Nanobody substitutions against Immunity protein 35

The target is Immunity protein 35 of a polymorphic toxin system from Oxalobacteraceae, possibly a single domain of it: MMISADAAQAMILQFCEGDTQSPRYVKHAIQCCILSERGDYWIIRANSEAYVVHGRSEHCYVGVNAFLLDVLSGKIETVVSGNRVSHYLQDKYDVRDAAGQAYVLEPAFERSDKAAVVRLRQTLACRLPHALALLSPEHRSWLTGQRRVMQWAQRELMANGVATEVMLRPGPGGALHIPEQIWHWDLLLAELKRLPGLV

The starting nanobody, numbered sequentially along its chain: QVQLQESGGGLVQPGGSLRLSCAASGFTFSGYSMRWYRQAPGEEREFVAFISMSGGYTNYADSVKGRFTISRDNGKNTLYLQMNSLKPEDTAVYFCVADDPLDYPSWGQGTQVTVSS

Predicted complex (target, then binder):
């Protein structure tokens, strides 16, 4: 039985407000309540009533972007400020969809594609043996991490003429893990140059 | 992808009335509480009115209580502000606001209301 929107809102208000008899009690109000795309969470924002209802910006609590309330269990997760709810949810779903597998970024071309090998060499500023090693079965799993990060890396590599594909594999193998803090081409390139092949 | 489009502003004499509309698209309008803000030249944005998701609870800035009425039609994805007994100090650009839980808060472009004799 799915928890109703009204029940979910009441649960979040109670979570935020605590004991109404406390001298530190601050009444809260719901800013939004929507169902996640897969229908498994209520996505709820709440803040002080003074801010939400009366527009008093000095009463706006910071540090929490939104709450996710599991529609079946009622378990509450907090998405902290600085994290987008859409990224949080997508990352959560990607882990679930992977079912224990790893997301891996691999080249989408073979060593017989000479033009692609030249683009790889130029992009990495490496010698031919290194480029060919990165295409070998032993080393073709280049990067691993969150699906969203692999997709970003794929787009950056394509913009530089290097075709890749994000794959699900039973494990990451020898792939180098990169976190979401790798957000710029120069940083990505530095990580790629650390791949084992000739190093 | 949240889009908000205000309309209904214009020039009106003191004591007159205007009805502002805010057409919403790109999101589940009924899942959001909504607010109106206004900004006069050289001033900071000022809270005007609040309405709950269902429309059952509303609140107003002291300066507009009794003169303005916020309402919503969730079937038409539209927010309204009925402004009566308008005064020169109500002259401002009026904005509707939705707090998008997946992205940054969304503001409309605003609609100008000018009250002059």
């Amino acid at each position: 039985m799915m928890i109703s929107a009204d029940a979910a809102q009441a649960m979040i208000l109670q979570f935020c407000e605590g004991d109404t008899q406390s001298p530190r009690y601050v009444k809260h109000a719901i800013q939004c309540c929507i169902l996640s795309e897969r229908g498994d969470y209520w996505i709820i924002r709440a803040n002080s009533e003074a801010y939400v209802v009366h527009g008093r910006s000095e009463h706006c609590y910071v540090g929490v972007n939104a709450f996710l309330l599991d529609v079946l269990s009622g378990k509450i997760e907090t998405v902290v400020s600085g994290n987008r709810v859409s990224h949080y949810l997508q990352d959560k779903y990607d882990v679930r969809d992977a079912a224990g597998q790893a997301y891996v970024l691999e080249p989408a071309f073979e060593r017989s594609d000479k033009a692609a090998v030249v683009r790889l060499r130029q992009t990495l500023a490496c010698r031919l043996p290194h480029a060919l090693a990165l295409l070998s079965p032993e080393h073709r799993s280049w990067l691993t991490g969150q699906r969203r990060v692999m997709q970003w890396a794929q787009r950056e590599l394509m913009a530089n003429g290097v075709a890749t594909e994000v794959m699900l594999r039973p494990g990451p193998g020898g792939a180098l893990h990169i976190p979401e803090q790798i957000w710029h081409w120069d940083l990505l390139l530095a990580e790629l140059k650390r791949l084992p092949g000739l190093v | 992808q949240v889009q908000l489009q205000e309309s209904g502003g214009g020039l009106v004499q003191p004591g007159g009335s205007l009805r502002l509309s805010c057409a919403a698209s790109g999101f589940t309008f009924s899942g959001y509480s909504m607010r109106w803000y206004r900004q006069a030249p050289g001033e900071e944005r000022e809270f005007v009115a609040f309405i709950s998701m269902s429309g059952g609870y509303t609140n107003y800035a002291d300066s507009v209580k009794g003169r303005f009425t916020i309402s919503r039609d969730n079937g038409k994805n539209t927010l309204y502000l009925q402004m009566n007994s308008l005064k020169p100090e109500d002259t401002a650009v009026y904005f509707c606001v939705a707090d998008d839980p997946l992205d940054y808060p969304s503001w409309g472009q605003g609609t100008q209301v000018t009250v002059s004799s």

All structures and effects on binding are computational predictions, not measurements.

Round 1. Between the F50I+Y57H+Y104Q variant and the starting design, the predicted better binder is the starting design, which remains the incumbent. Its CDR2 residues F50 and Y57 rest against V53 in a target helix, with F50 also covering V52, while Y104 in CDR3 only grazes the target's R84. The variant cannot be placed reliably. Reduced cover of the valines is a possible cause.

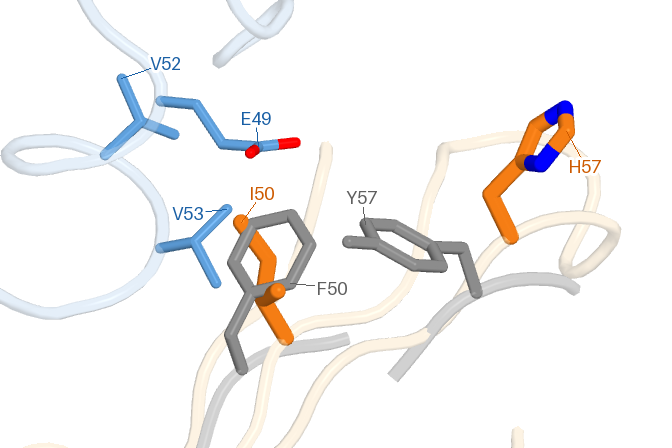
F50I+Y57H near target E49, V52 and V53, with old side chains gray, new ones orange and target residues blue. Throughout, dashed lines are the polar contacts of just the one model drawn; the text counts only contacts that most of the models share.

Round 2. The interface with D100N is likely better than the incumbent's, and the substitution is kept. In CDR3, D100 makes a backbone hydrogen bond to the target's R45, whereas neutral N100 only brushes it. The contacts do not explain the gain.

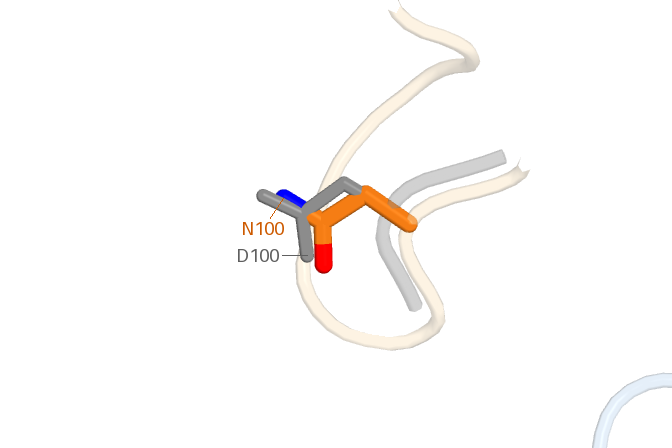
D100N, with no target residue close enough to draw.

Round 3. D99H is predicted to destabilize the complex greatly and is dropped. D99 in CDR3 hydrogen-bonds to and lies against Q31 on a target strand. With histidine there is no dependable pose, suggesting that the larger ring fits poorly among these particular neighbours.

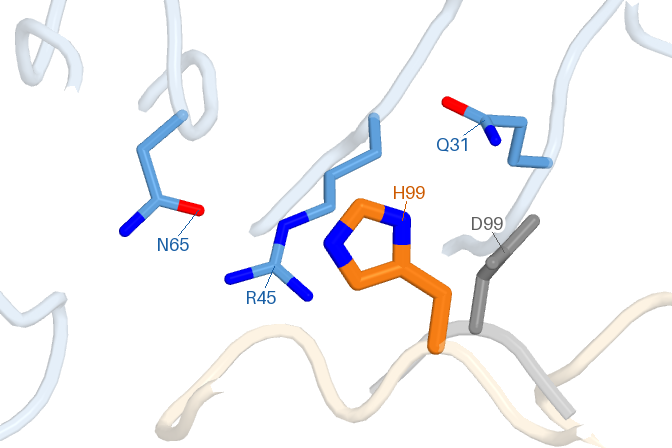
D99H beside target Q31, R45 and N65.

Round 4. The predicted affinity of T28Y+F50H+D103Y trails the incumbent's by far. T28 in CDR1 skims the target's I34, F50 covers the valine pair, and D103 in CDR3 forms a salt bridge with the target's R84. Losing that charge pair or putting a polar ring against the valines could hurt, but the variant's position is too uncertain to say.

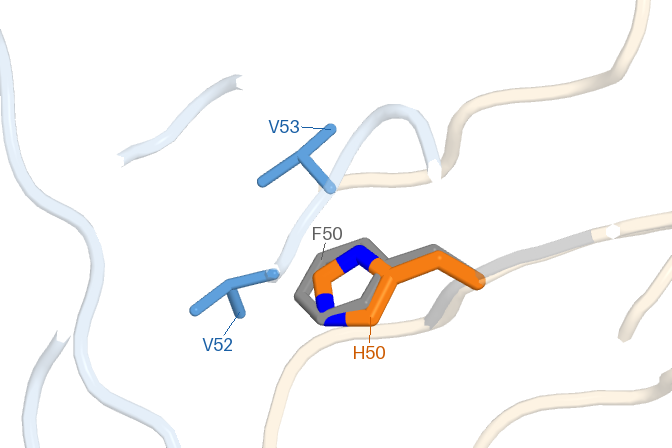
F50H laid onto the earlier design's pose, with target V52 and V53.

Round 5. Per the model, F50Y probably leaves recognition of the target about the same, so the incumbent stays. Tyrosine covers the target's V52 and V53 as phenylalanine does. The shared ring appears sufficient, and the hydroxyl adds no evident benefit.

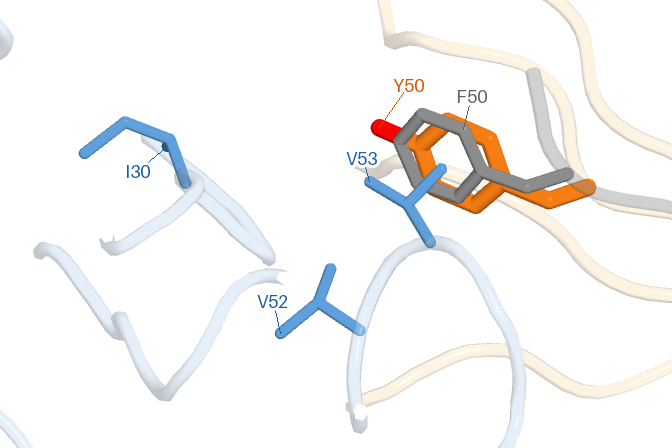
F50Y beside target I30, V52 and V53.

Round 6. Under F50Y+N59Y+D99K, interaction with the target is expected to be strongly disfavoured, and no reliable pose emerges. N59 in CDR2 normally lies against the target's V53 and hydrogen-bonds to its backbone and to H54. Since F50Y alone is tolerated, suspicion falls on replacing that compact amide, or on reversing the charge of the binder's D99 beside target Q31.

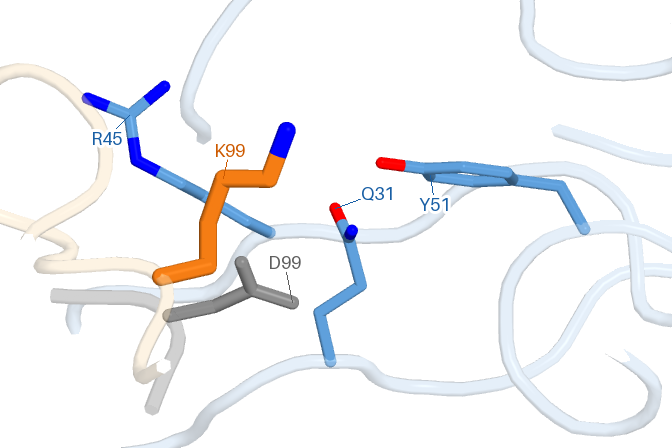
D99K near target Q31, R45 and Y51.

Round 7. Of the incumbent and S33N+F50M+N59F, the incumbent is by far the better predicted binder. S33 in CDR1 pairs backbone to backbone with the target's Q31 and makes a further hydrogen bond to that backbone. Asparagine may crowd this pairing, methionine removes the ring over the target's valines, and phenylalanine cannot supply N59's side-chain hydrogen bonds. The variant has no settled placement to distinguish these possibilities.

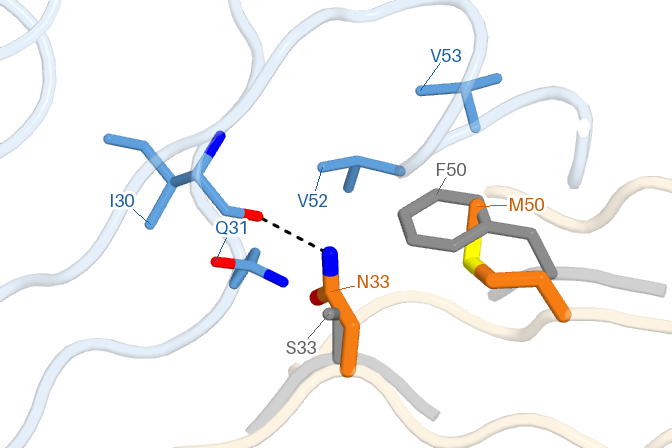
S33N+F50M with target I30, Q31, V52 and V53.

Round 8. The interface with G31R+N59K+N100T is likely much worse than the incumbent's, with no trustworthy pose. G31 in CDR1 shares a backbone hydrogen bond with the target's C33, where a long arginine may not fit. Lysine replaces N59's bonding amide with a flexible, charged chain, while N100 has only slight contact with target R45 to lose.

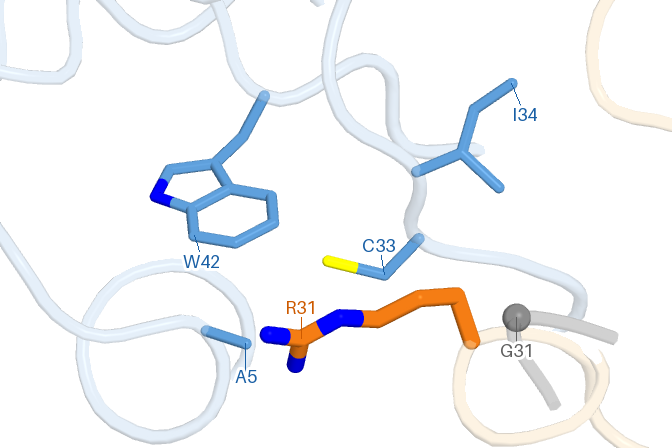
G31R near target A5, C33, I34 and W42.

Round 9. M53L+P101I+L102Y is predicted to stabilize the complex and becomes the incumbent. In CDR2, L53 keeps methionine's contacts with the target's C32 and C33 but loses I30. In CDR3, P101 nestles against target C32, I34, I43 and R45, and L102 against V85, yet neither replacement holds a consistent contact. Instead, the binder's R35 gains a hydrogen bond to the target's Y51 backbone, and N100 bonds to Q31 and leans on R45. Removing the rigid proline may let the loop resettle, though no variant tests this alone.

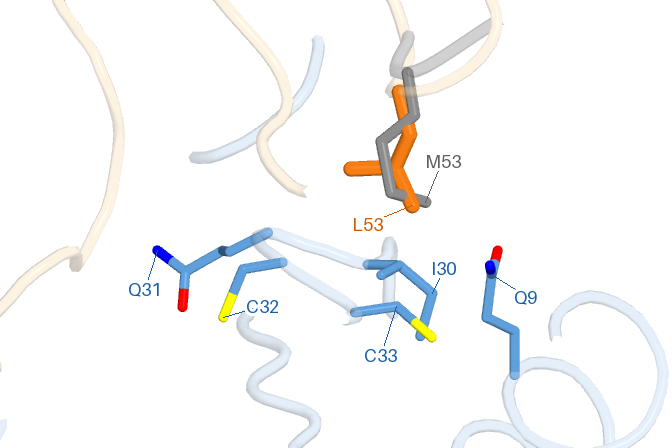
M53L with target Q9, I30, Q31, C32 and C33.

Round 10. The predicted affinity of Y32S+S33T+D99H exceeds the incumbent's, and all three are carried forward. In CDR1, S32 largely gives up tyrosine's packing on the target's C32 and I34, while T33 preserves serine's hydrogen bonds to Q31. D99 by now only rests against Q31, whereas H99 hydrogen-bonds to it and also reaches target Y51.

Elsewhere, the binder's I101 settles on I34 and bonds through its backbone to R45, and R35 bonds to the V52 backbone. L53 loses the target's cysteines, and N100 its bond to Q31. The contrast with round 3 suggests that histidine's fit depends on the surrounding loops.

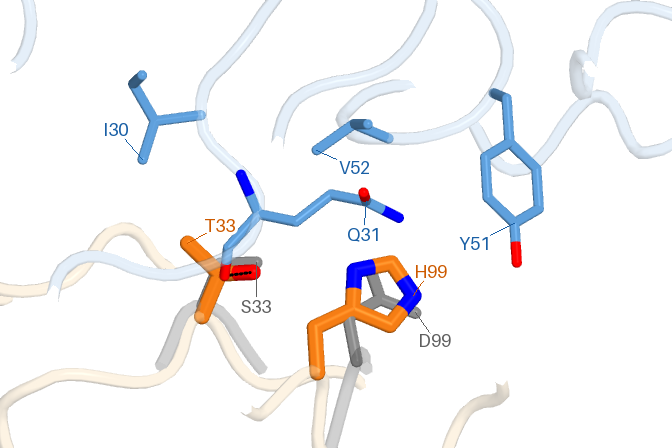
S33T+D99H with target I30, Q31, Y51 and V52.

Round 11. Per the model, T33V+H99Q+P105L probably impairs recognition of the target and is set aside. V33 keeps the backbone pairing with target Q31 but, lacking a hydroxyl, loses the additional hydrogen bond. Q99 still bonds to Q31 but no longer packs against target Y51, which CDR3 position 105 only grazes with either side chain. The backbone bond to target R45 shifts from I101 to N100, and L53 regains target C33. The missing hydroxyl and ring are both plausible causes.

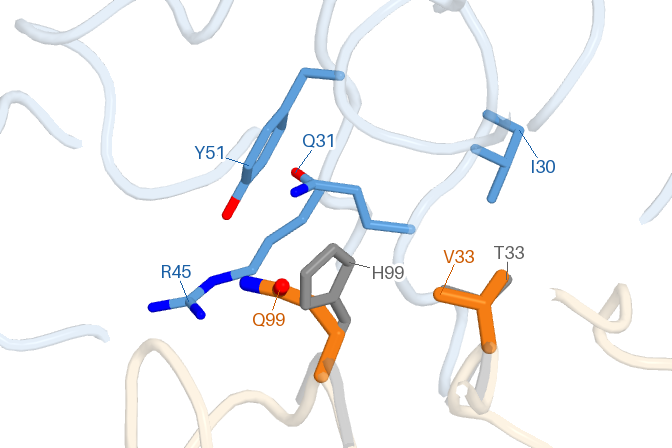
H99Q+T33V with target I30, Q31, R45 and Y51.

Round 12. Under T28W+G31W+H99L, interaction is expected to be heavily disfavoured, and the binder finds no convincing placement. Bulky tryptophans may crowd the target strand where T28 meets I34 and G31 bonds to C33. Leucine also cannot reproduce H99's side-chain hydrogen bonding to target Q31.

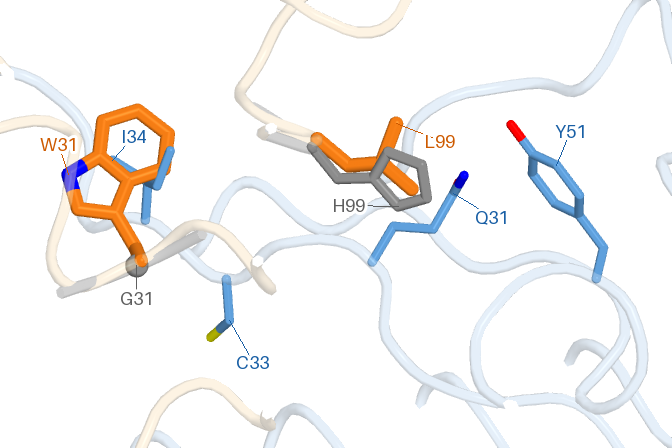
G31W+H99L laid onto the earlier design's pose, with target Q31, C33, I34 and Y51.

Round 13. Between N100T+Y102H+D103E and the incumbent, the predicted better binder is the variant, which takes over. T100, like asparagine, only skims the target's C32 and R45. H102 makes a backbone hydrogen bond to R45, which tyrosine merely brushes. D103 hardly reaches the target loop at S81 and G82, but E103 lies against S81 and hydrogen-bonds to it and to the G82 backbone. Glutamate's extra length plausibly helps, although its contribution is not isolated.

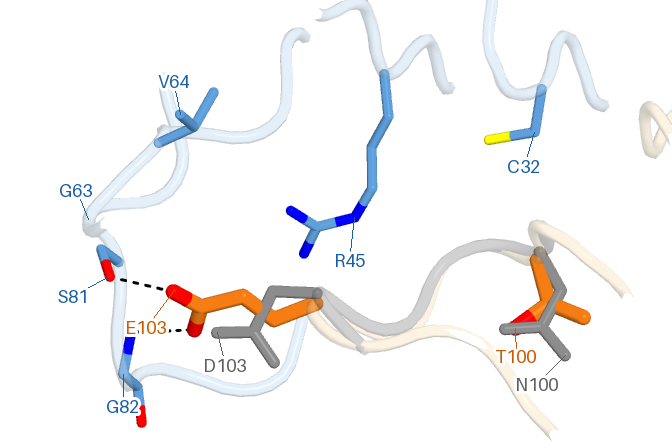
D103E+N100T with target C32, R45, G63, V64, S81 and G82.

Round 14. The interface with F50M+I101V+E103Q is likely worse than the incumbent's. M50 retains the target's V53 but loses V52, while V101 keeps isoleucine's contacts with I34, I43 and R45. Q103 loses the hydrogen bonds to target S81 and G82, suggesting that this loop prefers a carboxylate. New contacts from the binder's T33 to the target's I30 backbone and from L53 to C33 apparently do not compensate.

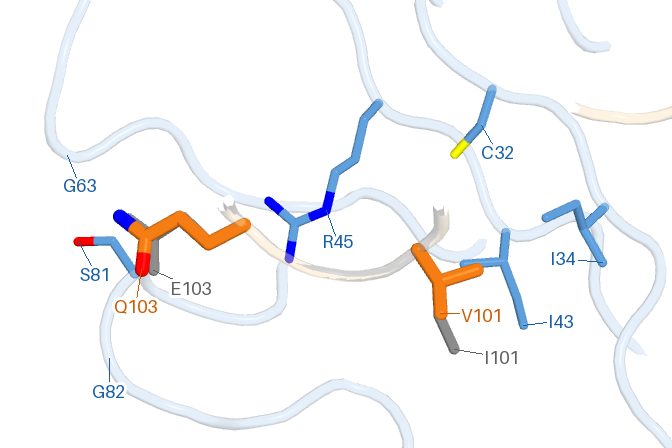
I101V+E103Q with target C32, I34, I43, R45, G63, S81 and G82.

Round 15. T28Y+I101D+E103Q is predicted to destabilize the complex greatly and is dropped. Y28 rests on the target's I34 as threonine does, and Q103 again loses the bonds to S81 and G82. D101 keeps the backbone bond to target R45 and contact with I34, but loses I43. A charge against this hydrophobic patch may explain why the decline is steeper than in round 14.

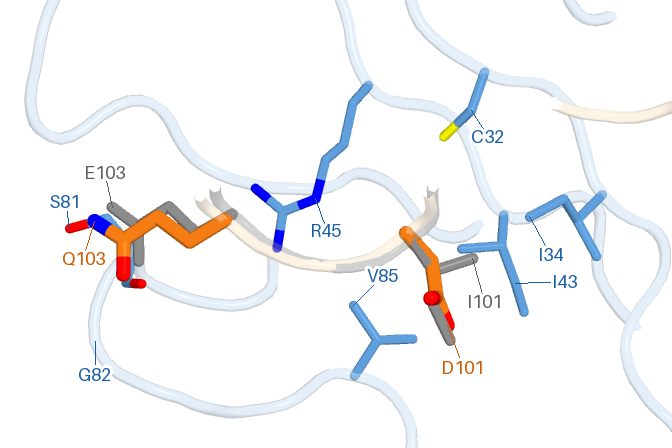
I101D+E103Q with target C32, I34, I43, R45, S81, G82 and V85.

The best design is the round 13 variant, which has a confidently modelled interface and is predicted to bind far better than the start. It carries Y32S+S33T+M53L+D99H+D100T+P101I+L102H+D103E.

Final sequence: QVQLQESGGGLVQPGGSLRLSCAASGFTFSGSTMRWYRQAPGEEREFVAFISLSGGYTNYADSVKGRFTISRDNGKNTLYLQMNSLKPEDTAVYFCVAHTIHEYPSWGQGTQVTVSS

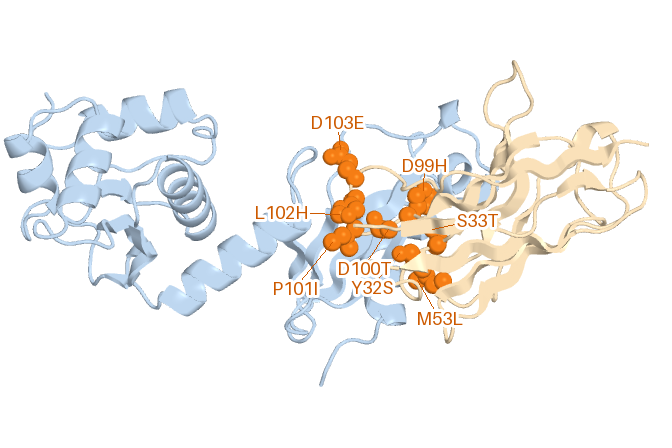
The final complex, with the target pale blue, the binder pale orange and side chains that differ from the start as orange spheres.

Along the target's strands, the predictions favor backbone pairing from binder G31 to C33 and from T33 to Q31, with a small hydroxyl side chain at 33. Binder T28 and hydrophobic I101 cover the target's I34, with I101 also reaching I43, and the backbones of 101 and 102 bond to R45. H99 suits target Q31, but only in the remodelled loops.

At the target helix, they favor phenylalanine or tyrosine at binder position 50 over V52 and V53, flanked by Y57 on V53 and framework F47 on H54 and G55. Binder N59 supplies hydrogen bonds to V53 and H54, and R35 to the Y51 backbone. The target's S81 and G82 appear best served by glutamate at 103.

The predictions argue against bulk at binder position 31, replacing N59, a charge at 101, and losing the ring at 50, the hydroxyl at 33 or the carboxylate at 103. These cautions all come from combined substitutions, so each remains an inference.